# Changing side chains on a minibinder against a DUF2218 protein

The target is a DUF2218 domain-containing protein from unclassified Roseateles.

Target sequence: MLKSQASVATPMAEQFLFKLAKHFAKKIPVQQESHQAQLRFEFGDCRMSIAGEGESLALVFDCETPDAATQQRLHWVLDAHLELLTRREPLRPVWRALES

Starting binder: SSERELARRIRDIALALFRRVLRLLSEVEEESEGASPEIRRAAERALEHLEEIGDDLIWIVPYLESKQ

A model of the two together, with the target as the first chain:
Amino acid sequence: MLKSQASVATPMAEQFLFKLAKHFAKKIPVQQESHQAQLRFEFGDCRMSIAGEGESLALVFDCETPDAATQQRLHWVLDAHLELLTRREPLRPVWRALES
Amino acid sequence: SSERELARRIRDIALALFRRVLRLLSEVEEESEGASPEIRRAAERALEHLEEIGDDLIWIVPYLESKQ
């Protein structure tokens, strides 16, 4: 399994987590808890969570996928949904691979 | 195979459409600023439809990429 992460600094992190989780729940299984949500894609998993506080508040995406092609697919889906849903505050996640 | 090539071409069209949807969303939002409540309600309906189209296009792209 390949792991990757992106962190997006925004004062709107909680609102975006809620909006994204609600949007994805129309298409995939979502388990939402206080300040985190698990997105169950057919091709991988993504956990959204809130990190930091005040001016360091961030929305964090932790992804797990079986291979690099699927990882690129999941990153693209998440990037595209951010573009679609957070247009007033353009958020560009920078993905990094994590050791697994 | 020619089927994989067709999937790639349709994927490219869907991606181009998605980018156009993003541009149209921005244009409707910009053009509706300061509009009357009646015109803003119509703009909101257009935005809802454009977002739904954009979402469908997002899922079409990786689906077509997965066809082998």

All structures and binding outcomes here are computed predictions, not measurements.

1. The first variant makes the binder changes D55N and I58V, and its predicted affinity is lower than that of the start, which remains the running best. N55 still hydrogen-bonds to target H23 but loses the aspartate's hydrogen bond to H81 and salt bridge to K27. Binder D56 also parts from K27. The shorter V58 touches target A80 and H81 but no longer W76 or V77. Lost charge pairing and thinner packing may both contribute.

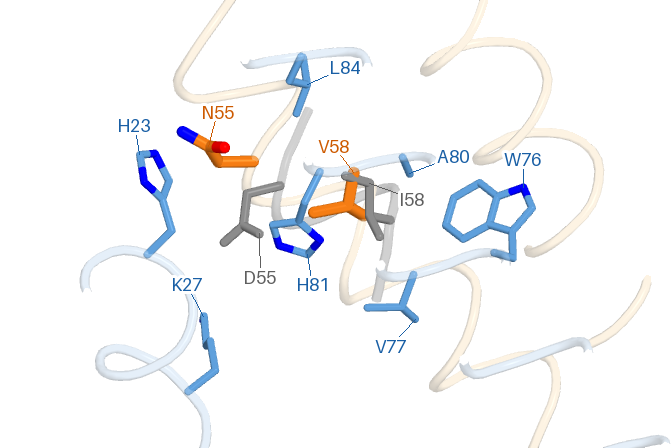
I58V and D55N, with old side chains gray, new ones orange, and target residues including H23, K27, W76 and H81 blue. Dashes in these pictures mark polar contacts in a single prediction; the discussion ignores those that don't recur across predictions.

2. With E29I, P37G and R40Q, the binder comes out far behind in the prediction and cannot be placed reliably on the target. Isoleucine cannot form the salt bridge that E29 makes with target R87. Binder P37, in a loop, and R40, in helix 2, have no stable target contacts to lose, so the contacts alone do not explain so large a drop.

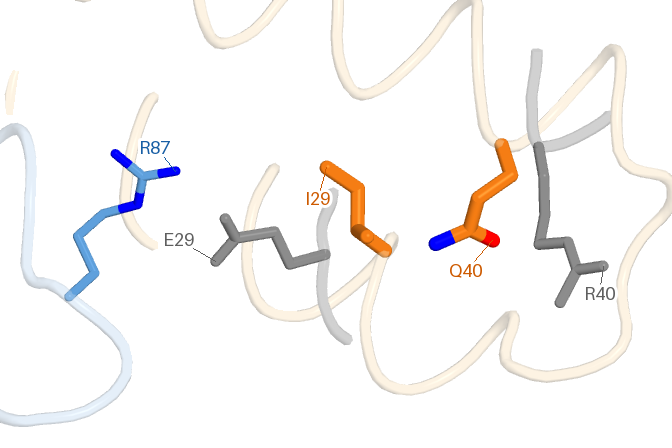
E29I and R40Q superimposed on the earlier design's pose, with target R87.

3. Combining L25D, E51R and E65P gives much lower predicted affinity. D25 gains a salt bridge to target R87, but R51 replaces another bridge to that arginine with a nearby positive charge. P65 gives up a faint contact with target R73 and may distort helix 2. Repulsion and backbone strain are both plausible costs.

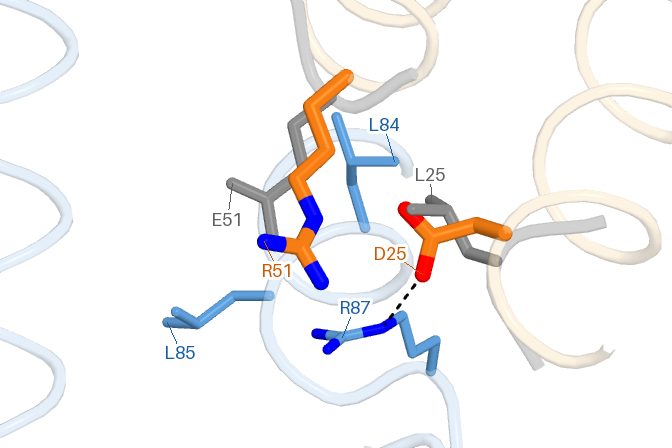
E51R and L25D beside target L84, L85 and R87.

4. The variant with E52D and P62A outperforms the start in silico and becomes the running best. In helix 2, D52 forms a salt bridge with target K26, where the longer glutamate has no lasting partner. A62 rests against target R73 as the proline does. The gain could come from the new charge pair, from alanine's better fit in a helix, or from both.

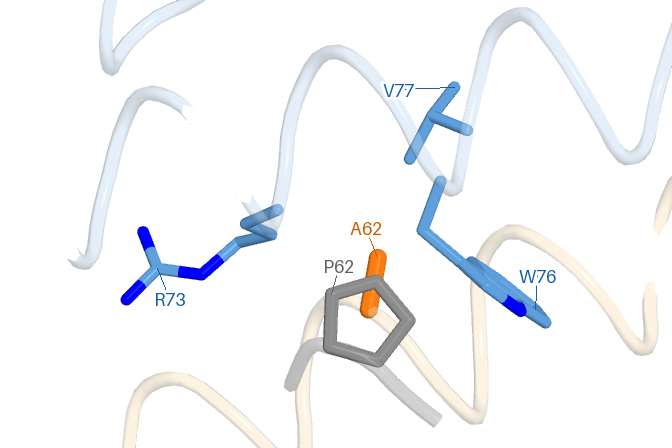
P62A with target R73, W76 and V77.

5. E29L and A62Y put the binder far behind the running best in the prediction. L29 only grazes target R87, losing the salt bridge, and Y62 leaves target R73 for F43 and V77. In helix 1, binder F18, L22 and L25 lose their packing against target A80, E83 and R87 respectively, which suggests that the bulky tyrosine may shift how the binder sits.

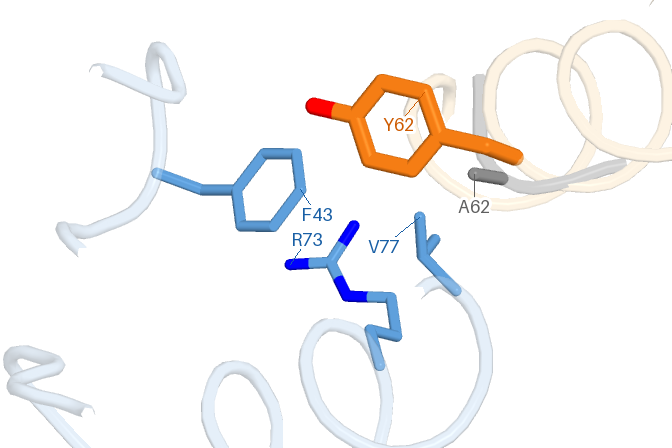
A62Y among target F43, R73 and V77.

6. Predicted affinity is lower with E29I and E51D. Both original glutamates pair with target R87. Now I29 lies against target R87 and R88 with no charge to offer, and D51 merely brushes target L84. Binder D52 also loses its bridge to target K26. Aspartate preserves the charge at position 51 but appears too short to make the same pairing.

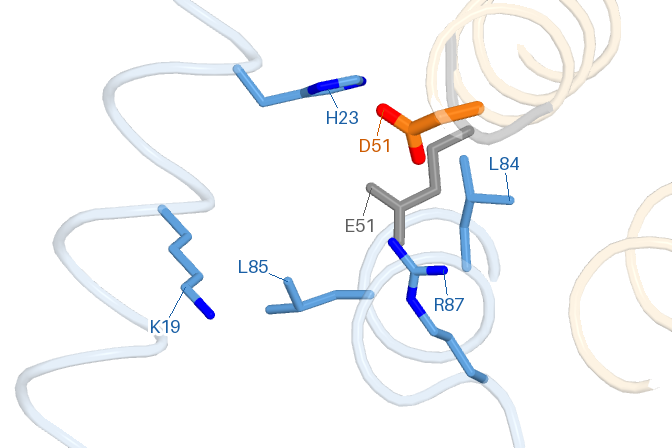
E51D with target K19, H23, L84, L85 and R87.

7. A variant carrying F18M, L25E and I58A underperforms by a wide margin in silico, with no dependable bound arrangement. In the running best, F18 meets target A80, L25 meets R87, and I58 fits among target W76, V77, A80 and H81. Cutting I58 back to alanine probably leaves a gap in that largely nonpolar patch, though the three changes cannot be separated.

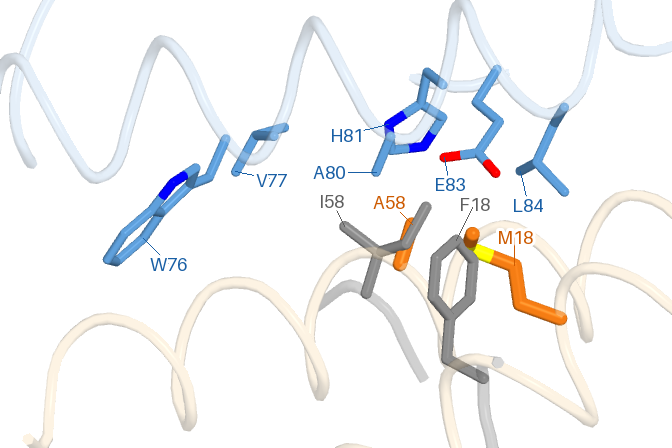
I58A and F18M near target W76, V77, A80 and H81.

8. Together, L25M, D55G and V61A come out behind in the prediction. M25 and A61 keep their respective contacts with target R87 and W76. G55 has no side chain to reproduce the salt bridge to target K27 or the hydrogen bond to H81, and binder W59 slips away from target V77 and H81. Glycine, which also tends to loosen helices, is the likeliest cause.

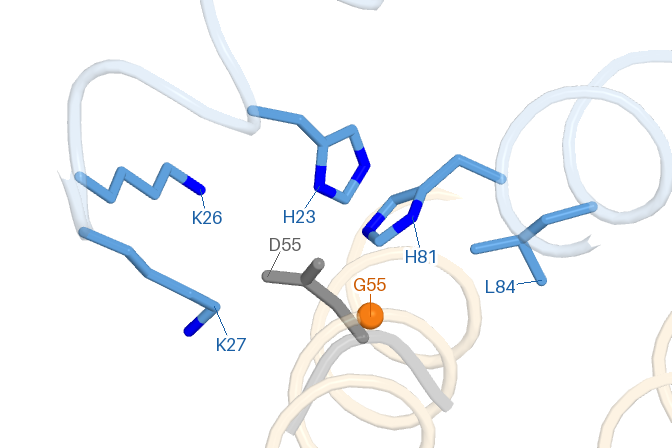
D55G facing target H23, K27 and H81.

9. Making E51S, D56Y and W59S lowers predicted affinity. The first two changes remove salt bridges to target R87 and K27 respectively. W59 spreads across target F24, K27, I28, F41, F43, V77 and H81, whereas S59 offers only a hydrogen bond to K27. A small polar group seems a poor substitute for a ring in this aromatic-rich pocket.

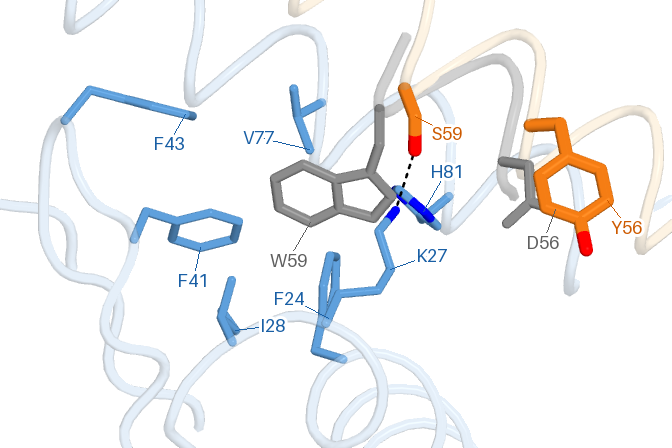
W59S and D56Y with target residues including F24, K27, F41 and H81.

10. With E29I and W59F, predicted affinity is about level, and neither change is kept. F59 retains target F24, K27, I28 and H81 while releasing F41, F43 and V77. I29 leans on target R87 and R88. The salt bridges to R87 from binder positions 29 and 51 both disappear, perhaps offset by a hydrogen bond from binder S26 to R87 and by E51 settling against target L85. Those bridges therefore look replaceable.

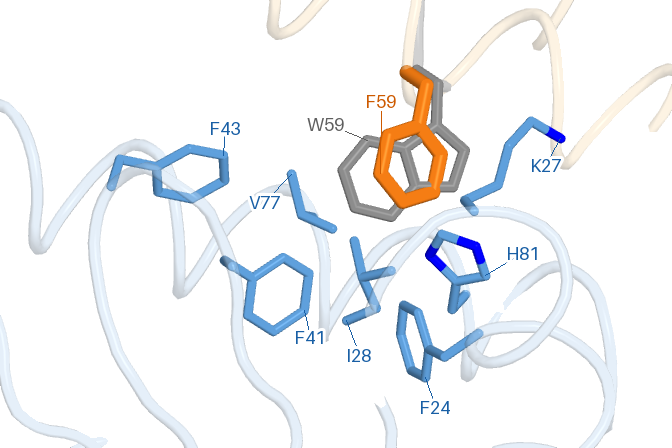
W59F surrounded by target F24, K27, I28, F41 and H81.

11. The pair L22D and L25F falls far behind in the prediction. L22 lies against target E83 and L84. Aspartate gives up that packing and puts a negative charge beside E83, although it gains a salt bridge and a backbone hydrogen bond with target R87. Since F25 maintains contact with R87, the charge at position 22 is the more probable problem.

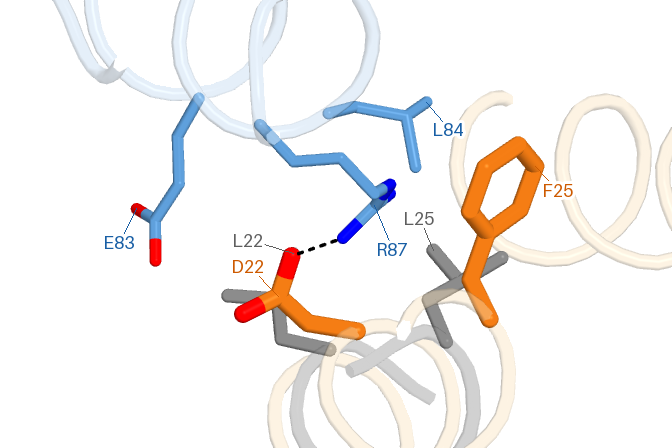
L22D and L25F next to target E83, L84 and R87.

12. P37G, L47I and W59F yield higher predicted affinity, and all three enter the running best. G37 stays off the target, I47 just reaches target R87, and binder E51 gains packing with target L85. F59 holds target F24, K27, I28, F41 and H81 but not F43 or V77. These small shifts do not clearly explain the gain. With P37G tolerated here and E29I in variant 10, suspicion for variant 2 falls on R40Q or on the combination.

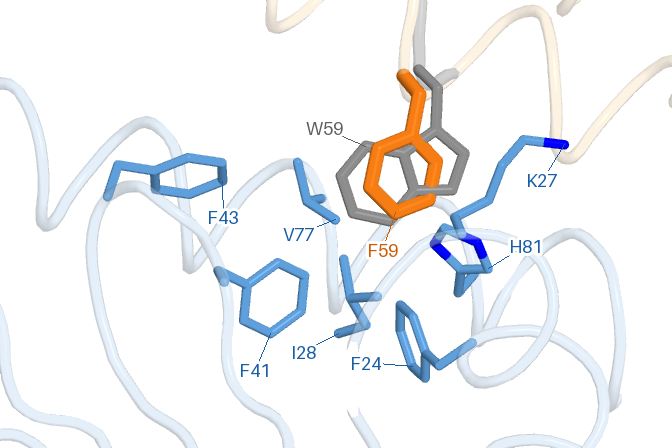
W59F with target F24, K27, I28, F41, F43, V77 and H81.

13. The variant with E51M and D52Y underperforms the new running best in silico. E51 bridges to target K19 and R87 and touches L85, while methionine only packs against target L84. Y52 turns the salt bridge with target K26 into a hydrogen bond. Acidic side chains appear to suit these basic neighbours better than the two neutral replacements do.

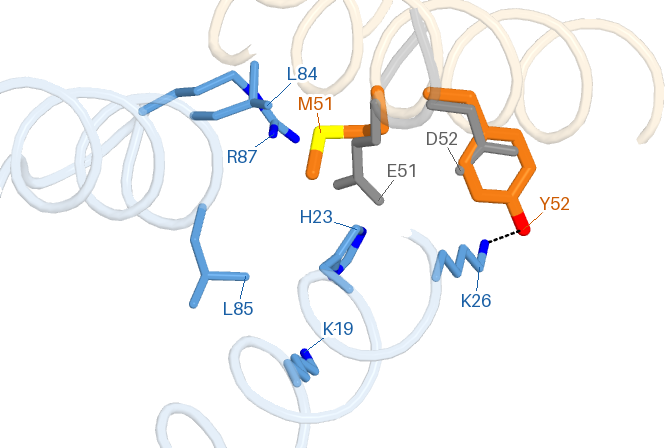
E51M and D52Y near target K19, K26, L84 and R87.

14. Enlarging two helix 1 residues through F18W and L22F gives lower predicted affinity. W18 keeps target A80 but trades L84 for E83, and F22 adds target R87 to its contacts with E83 and L84. Meanwhile, binder D55 loses its hydrogen bond to target H81. The extra bulk may disturb the fit of the neighbouring helix.

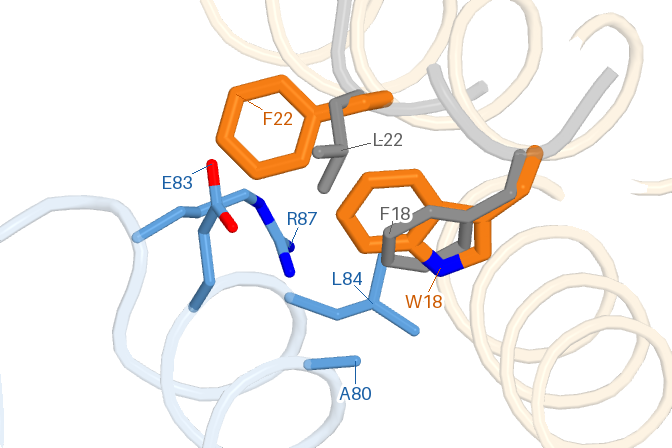
L22F and F18W against target A80, E83, L84 and R87.

15. I58V with A62H comes out behind in the prediction. V58 touches the same target residues as isoleucine, and H62 adds target F43 and V77 while keeping R73, so no lost contact accounts for the result. Valine may fill its space less fully, or a ring at position 62 may crowd the interface, as suspected in variant 5.

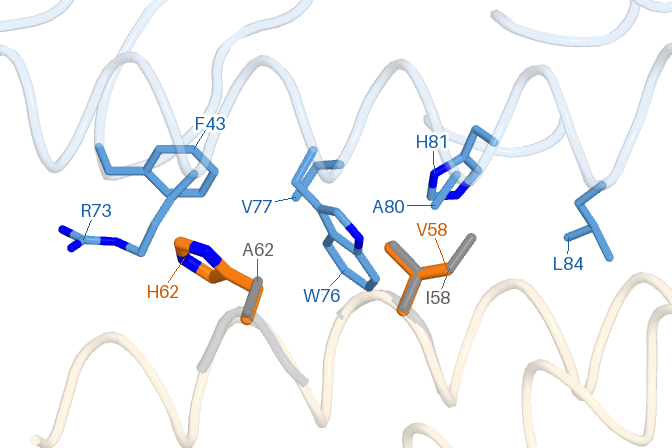
I58V and A62H with target residues including F43, R73, W76 and V77.

16. L25I with D55S comes out ahead in the prediction, and both changes are carried forward. I25 preserves the contact with target R87. In the running best, D55 only hydrogen-bonds to target H81, whereas S55 bonds to both H23 and H81 and nestles against them and K27. Binder R19 also gains a salt bridge to target E83, and binder S66 meets target R73. A compact hydroxyl plausibly suits the space between the histidines, though I25 may share the credit.

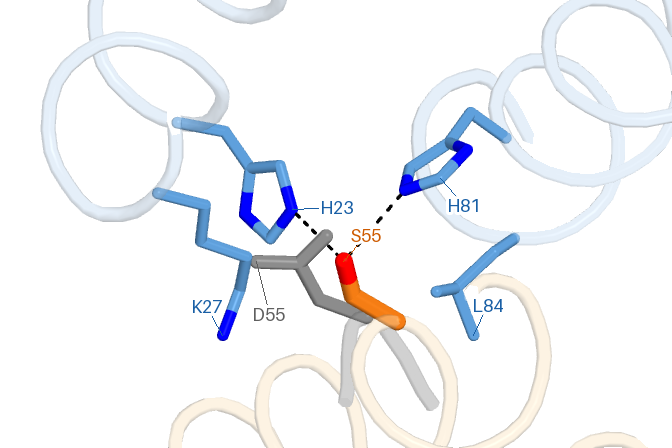
D55S beside target H23, K27, H81 and L84.

17. After L22M and I58T, predicted affinity is lower. M22 retains target E83 and L84, but T58 keeps only target W76 and H81, losing V77 and A80. The links from binder R19 to target E83 and from binder S55 to target H23 also lose their salt bridge and hydrogen bond respectively. Threonine is probably too small and polar for this site.

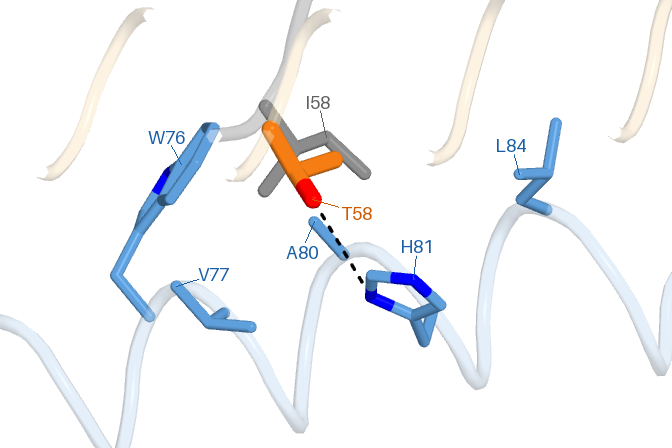
I58T among target W76, V77, A80 and H81.

18. A variant with I58Q and A62G underperforms heavily in silico, and its position on the target is uncertain. Glutamine brings a polar amide to the site where I58 packs against target W76, V77, A80 and H81. Glycine removes the methyl group that meets target R73. Poorer packing and a more flexible helix 2 could each play a part.

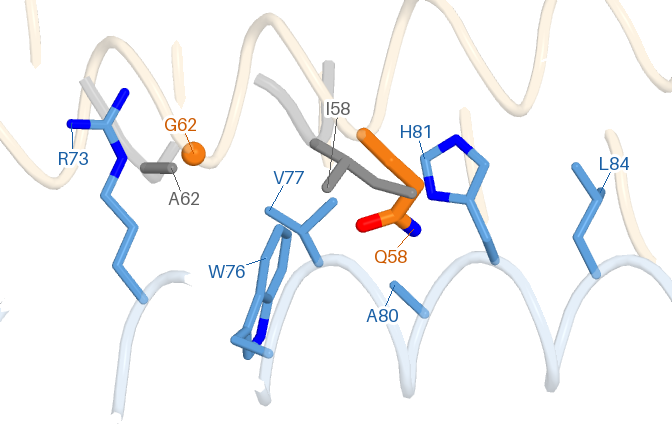
I58Q and A62G with target R73, W76, V77, A80 and H81.

The best design overall is variant 16, which carries L25I, P37G, L47I, E52D, D55S, W59F and P62A. Its predicted affinity is far higher than that of the start, and its interface is modelled with confidence.

Final binder: SSERELARRIRDIALALFRRVLRLISEVEEESEGASGEIRRAAERAIEHLEDIGSDLIFIVAYLESKQ

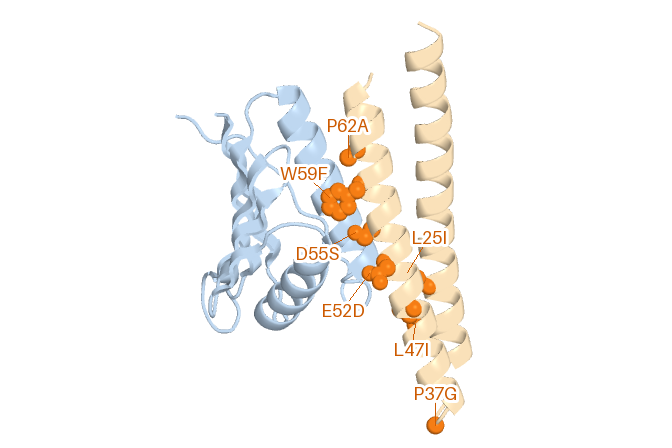
The whole final complex, with the target pale blue, the binder pale orange, and side chains that differ from the start as orange spheres.

Because every variant combines changes, the preferences of single positions are inferences. The predictions favor a nonpolar centre on binder helix 2. Isoleucine at 58 sits against target W76, V77, A80 and H81, and every variant that replaces it falls behind. Position 59 suits an aromatic ring against target F24, K27, F41 and H81, and phenylalanine is large enough. Nearby, the favored residues are small: serine at 55 between target H23 and H81, and alanine at 62 against target R73.

On helix 1, the predictions favor nonpolar F18, L22 and I25 along target A80, E83, L84 and R87, while binder L15 and helix 2's V61 cover target W76. Complementary charges surround this core. Binder E51, D52 and D56 pair with target K19, K26 and K27 respectively, and binder R19 with target E83. Binder E29 and E51 also pair with target R87, although other contacts can apparently stand in there.

The predictions argue against smaller or polar residues at binder position 58, serine at 59, rings at 62, glycine at 55 or 62, and enlarging 18 and 22 together. They also disfavor like charges facing each other, whether an acid at binder position 22 beside target E83 or a base at 51 beside target R87.